# Side-chain changes in a minibinder against a bacterial ferredoxin

The target is a bacterial ferredoxin.

Target sequence: MAHHTSRHGMDDQMADAIAVVNECHDTCLTTISYCLEHGGEHAKAEHIRLMLDCVDICRTAAAFMLRDSALEGRVCAVCAEVCDACAADCERFTGDERMQACAEVCRRCAESCRQMAASAA

Starting binder sequence: DDERIFRRVVRLFLRYRERAGRSGDRDRARRELVREVMRVLRALVRRARRNPGRADAIRKLIRLIFLYLFESDQLVYRDAYRRYYEYRRRQ

Predicted starting complex, target first:
Amino acid sequence: MAHHTSRHGMDDQMADAIAVVNECHDTCLTTISYCLEHGGEHAKAEHIRLMLDCVDICRTAAAFMLRDSALEGRVCAVCAEVCDACAADCERFTGDERMQACAEVCRRCAESCRQMAASAA
Amino acid sequence: DDERIFRRVVRLFLRYRERAGRSGDRDRARRELVREVMRVLRALVRRARRNPGRADAIRKLIRLIFLYLFESDQLVYRDAYRRYYEYRRRQ
Repeated sequence: MAHHTSRHGMDDQMADAIAVVNECHDTCLTTISYCLEHGGEHAKAEHIRLMLDCVDICRTAAAFMLRDSALEGRVCAVCAEVCDACAADCERFTGDERMQACAEVCRRCAESCRQMAASAA
Repeated sequence: DDERIFRRVVRLFLRYRERAGRSGDRDRARRELVREVMRVLRALVRRARRNPGRADAIRKLIRLIFLYLFESDQLVYRDAYRRYYEYRRRQ
């Protein structure tokens, strides 16, 4: 079986980050629809606003990385902060598998974005 | 050369837009375009592996292709990037 040694390079780190911000964007967007249909605490403005922030910053991070922007590291740092906050907020819905799955994606996204931010030396 | 490859992707995309506009089946047209784009992307990945001295330039070309798709059609971009990412993971 081929080993994934190519994942050690900086290019692999960026490809991983793009993949996960794409996934996080999509997951948060569909989860917003789920939350609005569910109503109640799921549909609270503060919660929805944070998920929308996550959607927007993930899309932006993807664009900056694709452009090889000098500011991609700083954008990824913001993305990591938003995704962590979104994950924490989603985790409050204990027993809701959909919300827990969304939080898990957000946590993976934040970690990849932190790695991108740290590599911006 | 890199310009020719990029122009080929643009031509493929423009033909897709024309076909999708005439056809009632946008999903089929999109899947066909993504297959064609993936042929280009897989060839680029293999070329980068065979020619390490060109690898950085080829990776920049791949990102330019995806930037074009990202700005042109988000559904095409997402399907193509997902397939490309899965392909390179298996290499």

All structures and binding effects described here come from computation rather than measurement.

## Trial 1: Y81K

Y81, on binder helix 4, lies against target I18 and A19 and hydrogen-bonds to the backbone of A15. Applied to the starting design, which serves as the first template, Y81K yields a far looser predicted binder. The variant has no reliable placement on the target. Lysine probably cannot replace the ring's broad contact, and it brings a charge to a nonpolar patch.

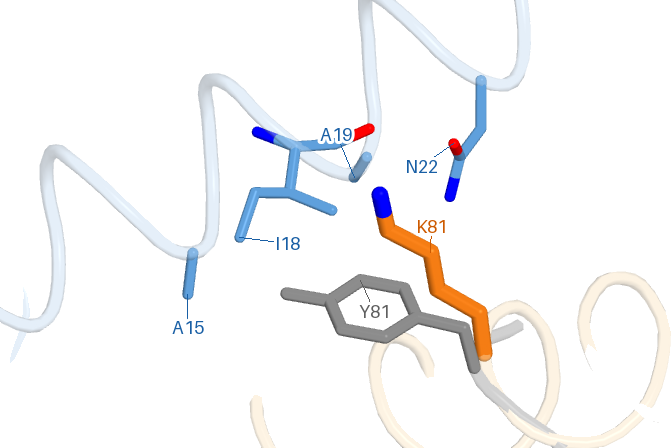
Y81K laid onto the template's pose, with the old side chain gray, the new one orange and target A15, I18, A19 and N22 blue. Throughout, dashed lines are the polar contacts of just the one model drawn; only those that persist from model to model count as bonds in the text.

## Trial 2: Y77N

One turn earlier on helix 4, binder Y77 touches target N22 and L66 and hydrogen-bonds to N22. The takeaway for Y77N is that predicted binding deteriorates sharply. No dependable complex emerges. Asparagine can form hydrogen bonds, but is likely too short to span both target residues.

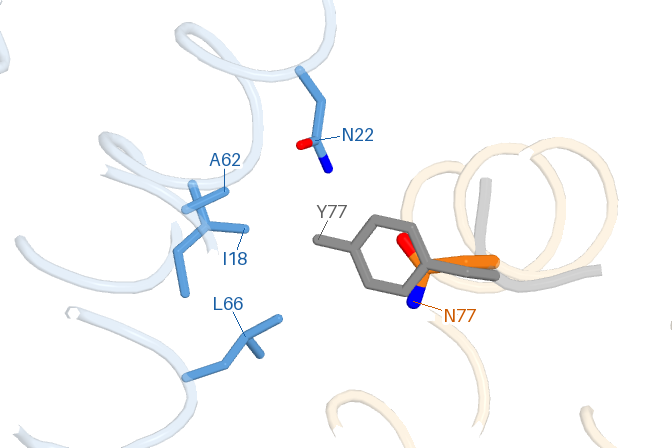
Y77N beside target I18, N22, A62 and L66.

## Trial 3: F66P

Binder F66, within helix 3, only grazes target L66. The binder with F66P is predicted to underperform the template by a wide margin, and its docking is uncertain. With so little direct contact at stake, the likely cause is structural: proline lacks a backbone amide hydrogen and may distort the helix.

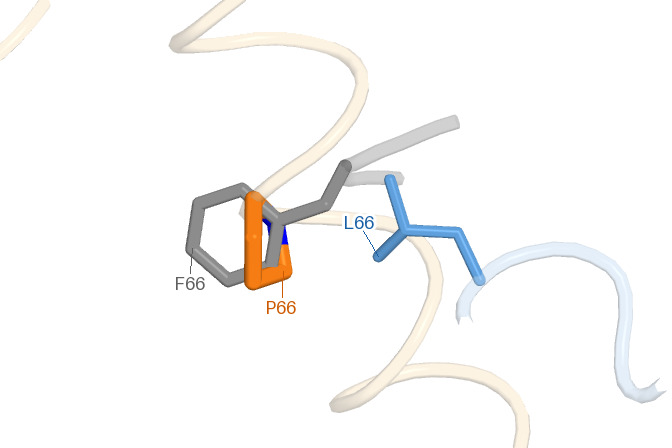
F66P laid onto the template's pose near target L66.

## Trial 4: Q74R

Binder Q74, on helix 4, rests against target R59. With Q74R, modelled binding stays about where it was, and the template is retained. The new arginine hydrogen-bonds to target H25 and forms a salt bridge with D26, while binder R78 loses its own bridge to D26. One arginine seems to take over from another for no net gain.

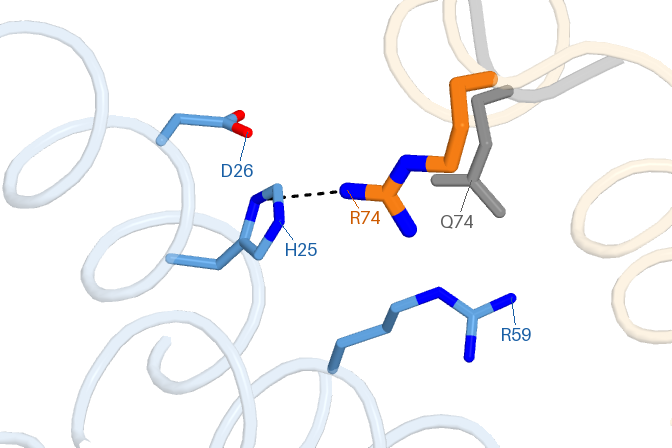
Q74R with target H25, D26 and R59.

## Trial 5: Y81V

Valine replaces the binder tyrosine that meets target A15, I18 and A19. Against the target, the Y81V variant is predicted to perform far worse than the template. It finds no convincing bound position. Nonpolar character alone appears insufficient here, since valine has little reach and its branched side chain also suits helices poorly.

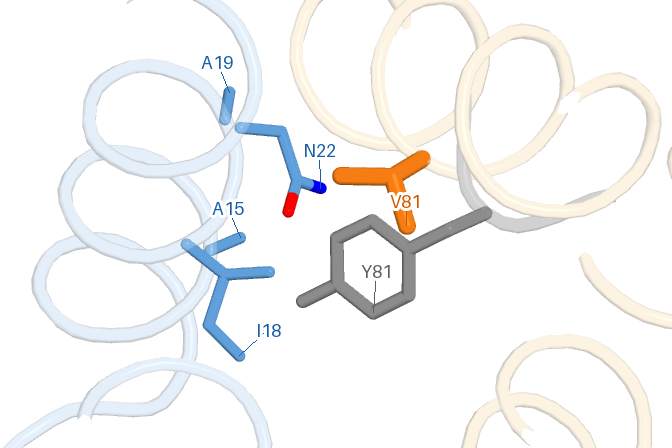
Y81V facing target A15, I18, A19 and N22.

## Trial 6: Y77V

This change removes the binder ring that spans target N22 and L66, together with its hydrogen bond to N22. In summary, Y77V is a large predicted setback. The bound arrangement is unresolved. A small nonpolar residue does not rescue what a small polar one loses, suggesting that this position depends on tyrosine's size and shape.

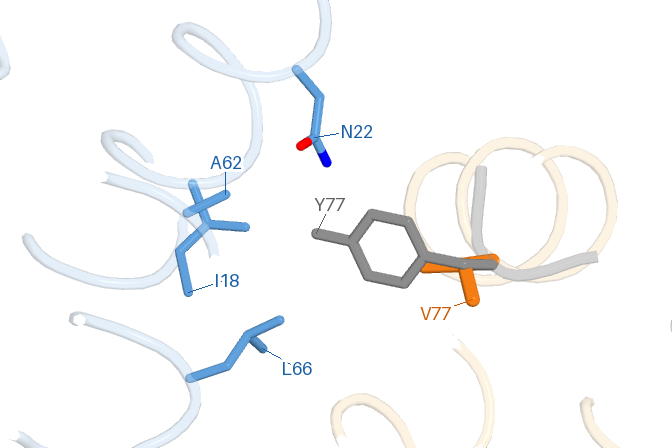
Y77V laid onto the template's pose beside target I18, N22, A62 and L66.

## Trial 7: S72R

Binder S72, on helix 3, has no persistent contact with the target. Applied to the template, S72R yields a tighter predicted binder and is carried forward. The arginine makes no lasting target contact either, so the contacts do not explain the gain. Its greater preference for helices is one possible contribution.

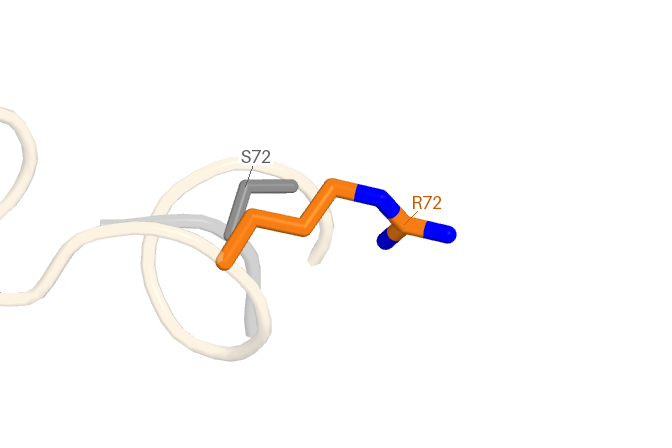
S72R, with no target residue near enough to be drawn.

## Trial 8: P52G/Y81M

Binder P52, on helix 3, does not consistently touch the target, whereas Y81 engages target A15, I18 and A19. With P52G/Y81M, computed binding deteriorates greatly, leaving no trustworthy pose. Loss of the ring would fit the earlier results at position 81, but glycine may also loosen helix 3, and the two effects cannot be separated.

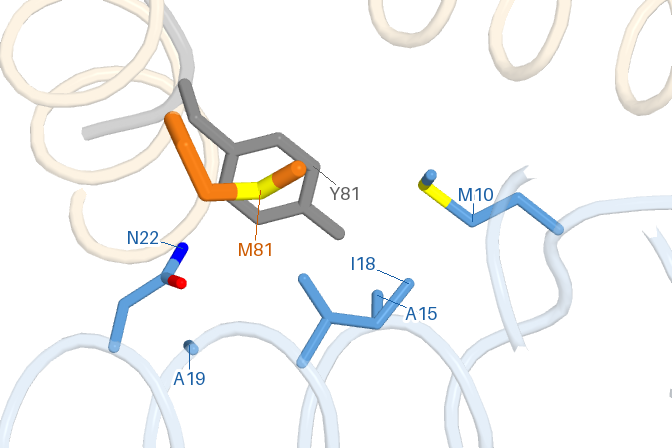
The Y81M change among target M10, A15, I18, A19 and N22.

## Trial 9: K60R

Binder K60, on helix 3, makes only glancing contact with target D68. The binder with K60R roughly matches the template in predicted binding, and the change is not kept. R60 finds no regular partner on the target. Exchanging one positive residue for another at the edge of the interface probably alters little.

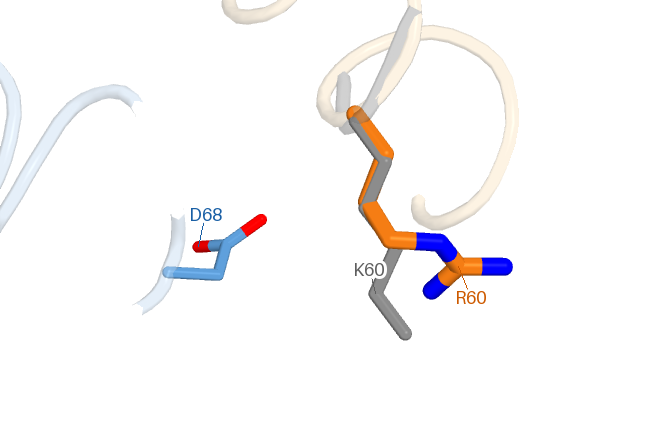
K60R near target D68.

## Trial 10: L67K/Y77I

Binder L67, on helix 3, leans on target L66 and R67, while binder Y77 contacts target N22 and L66. When it comes to L67K/Y77I, predicted binding gets much worse. The model cannot place this variant with confidence. Both changes plausibly disturb the nonpolar packing around target L66, though neither can be blamed alone.

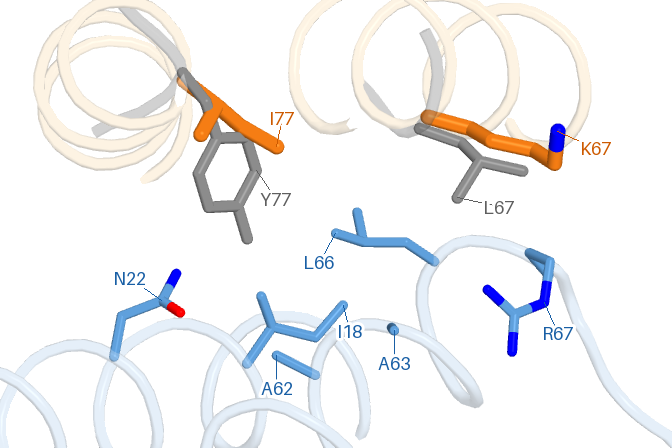
L67K/Y77I with target I18, N22, A62, A63, L66 and R67.

## Trial 11: F70R

Binder F70, on helix 3, covers target R59, A63 and L66. The F70R variant performs worse than the template in the prediction. R70 still touches target A63 and hydrogen-bonds to the backbone of target R59, but it sits near that residue's positive charge and loses L66. Elsewhere, binder D56 approaches the like-charged target D11, and binder R88 trades its salt bridge with D11 for simple contact. Repulsion and lost packing likely outweigh the new hydrogen bond.

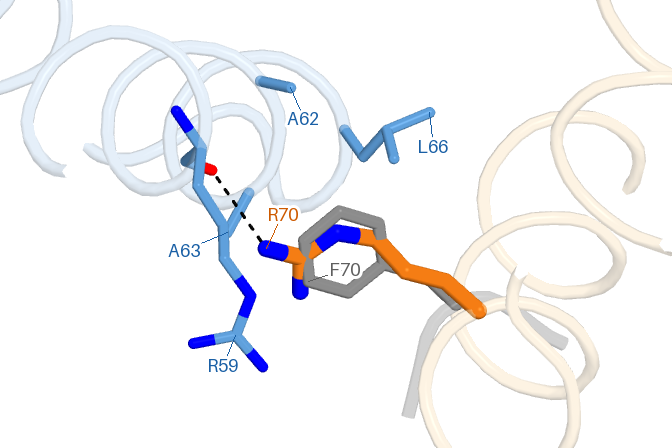
F70R against target R59, A62, A63 and L66.

## Trial 12: F70Y

Here the binder ring lying over target R59, A63 and L66 acquires a hydroxyl. F70Y amounts to a predicted improvement and joins S72R in the template. Y70 stays against target A63 and L66 as the pose shifts. Binder R59 now touches target G9 and M10 and forms a backbone-to-backbone hydrogen bond with M10. Salt bridges from binder R59 and R88 to target D11, and from binder R63 to target D68, are lost. The gain may come from keeping an uncharged ring in place while engaging the target's N-terminal loop more closely.

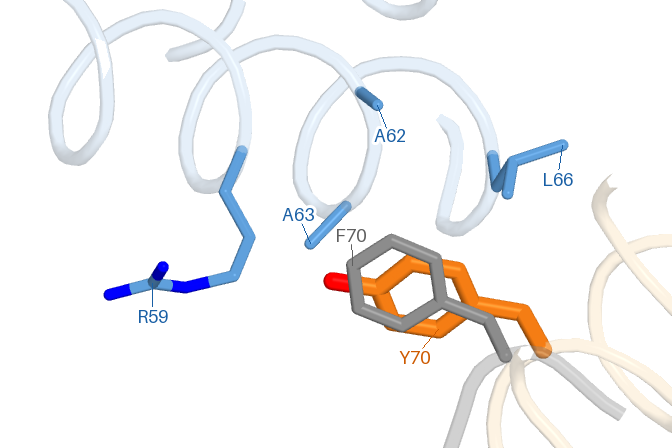
F70Y against target R59, A62, A63 and L66.

## Trial 13: R78Y

Binder R78, on helix 4, touches target N22, hydrogen-bonds to H25 and pairs with the charge of D26. Applied to the template, R78Y yields a much looser predicted binder with no well-defined docking. Tyrosine cannot form the salt bridge, so this polar patch probably needs a long, positive side chain.

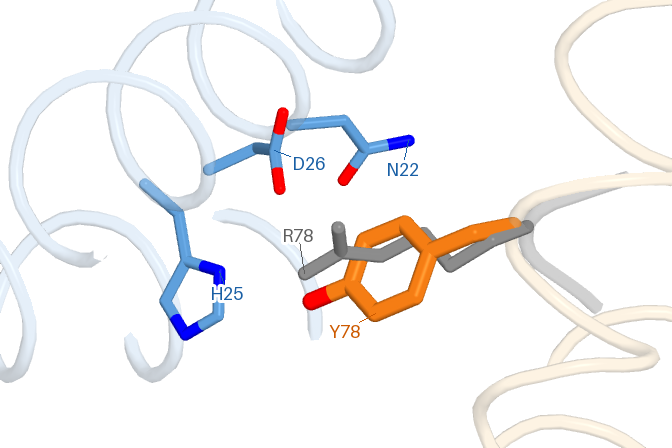
R78Y beside target N22, H25 and D26.

## Trial 14: Y77D

Aspartate takes the place of binder Y77, the partner of target N22 and L66. The takeaway for Y77D is a steep decline in predicted binding. No credible bound geometry results. Like the other short replacements, aspartate presumably leaves a gap, and it also puts a charge near nonpolar target L66.

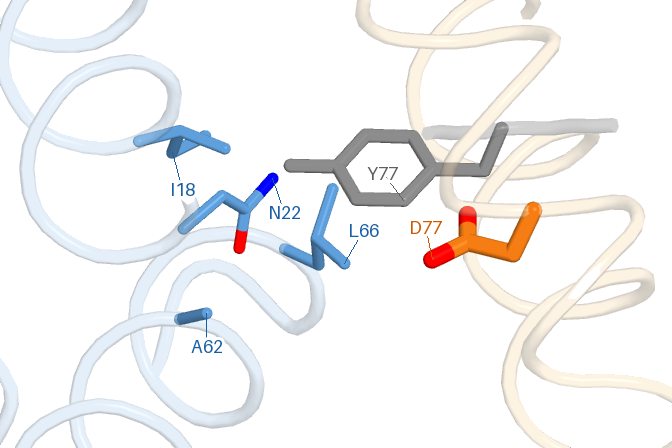
Y77D facing target I18, N22, A62 and L66.

## Trial 15: R63Y

In the template, binder R63 on helix 3 hydrogen-bonds to the backbones of target H8 and L66 and touches M14, L66 and D68. The binder with R63Y is predicted to fall far short of the template. Y63 settles against target M14, I18 and L66 without those hydrogen bonds. Binder R78 gains packing against target H25, but binder R59 loses its hold on target G9 and M10. The added nonpolar contact apparently cannot replace arginine's ties to the target backbone.

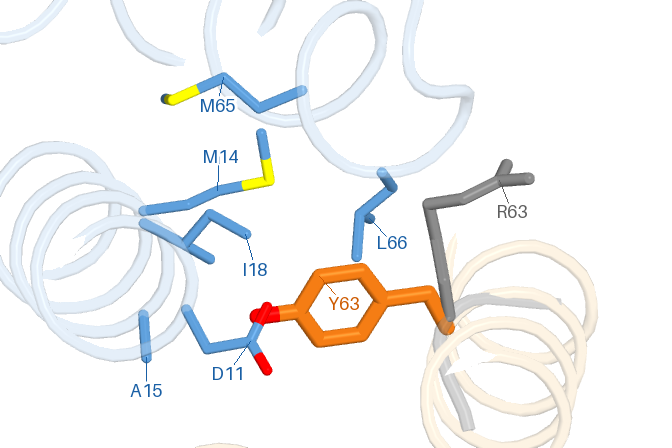
R63Y, with the old binder laid onto the new pose, among target D11, M14, A15, I18, M65 and L66.

## Trial 16: L14E/R59Y

Binder L14, on helix 1, has no sustained target contact. Binder R59, on helix 3, lies along target G9, M10 and D11, with a backbone hydrogen bond to M10. With L14E/R59Y, predicted binding gets better, and both changes enter the template.

E14 likewise has no regular target partner, while Y59 rests on target G9 and M10. Binder R63 moves a hydrogen bond from the backbone of target H8 to that of G9 and leaves M14, and binder R78 adds packing against target H25. A ring lying along the loop is a plausible benefit, but a contribution from L14E cannot be excluded.

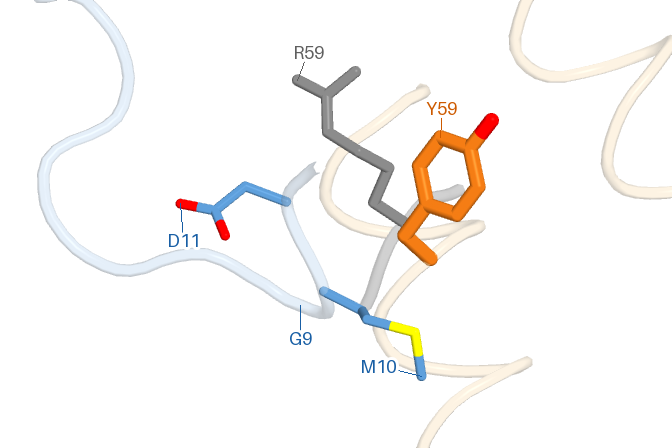
The R59Y change beside target G9, M10 and D11.

## Trial 17: Y59F

This change strips the hydroxyl from the binder ring resting on target G9 and M10. Against the target, the Y59F variant is predicted to perform worse than the template, so tyrosine stays. The pose shifts, F59 meets target D11 instead, and binder D56 comes near the like charge of D11. Binder R63 regains target M14 and the salt bridge to D68, but loses M10 and its hydrogen bonds to the G9 and L66 backbones. The hydroxyl seems to favor the template's pose, although no hydrogen bond from it to the target explains why.

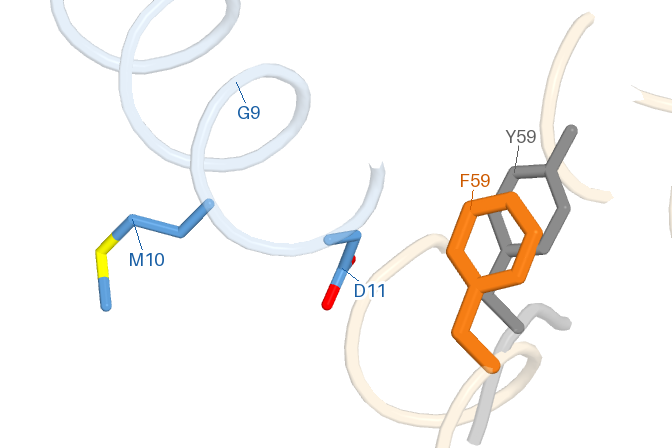
Y59F beside target G9, M10 and D11.

## The design with L14E/R59Y/F70Y/S72R

The best design is the template from trial 16, carrying L14E/R59Y/F70Y/S72R. It is predicted to bind far better than the starting design, and its interface is modelled with confidence.

Final binder sequence: DDERIFRRVVRLFERYRERAGRSGDRDRARRELVREVMRVLRALVRRARRNPGRADAIYKLIRLIFLYLYERDQLVYRDAYRRYYEYRRRQ

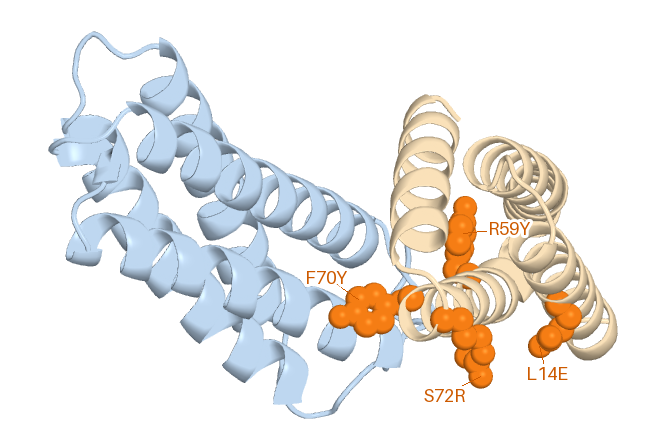
The whole final complex, with the target pale blue, the binder pale orange and the L14E/R59Y/F70Y/S72R side chains as orange spheres.

## What this target wants from a binder

The predictions favor an interface of tyrosines and arginines on binder helices 3 and 4. On helix 4, Y77 spans target N22 and L66, and Y81 covers target M10, I18 and A19. Each combines a broad ring with a hydrogen bond, and every variant that replaces either fares far worse. Position 78 favors a long, positive side chain that reaches target H25 and D26. Binder Y84, Y85 and R88 extend the modelled interface, though no trial tests them.

On helix 3, the predictions favor tyrosine over phenylalanine at position 59, against target G9 and M10, and arginine at 63 for hydrogen bonds to the target backbone. Position 70 suits an uncharged ring over target A63 and L66, preferably tyrosine, which in the final complex also hydrogen-bonds to the backbone of target R59. Binder L67 adds nonpolar contact alongside, and R72 helps without a steady target partner.

The predictions disfavor small or charged replacements at binder positions 77 and 81, tyrosine at 63 or 78, a positive charge at 70, and proline in the middle of helix 3. Salt bridges alone are a poor guide, since the favored designs give up several while fitting more closely against the target's N-terminal loop.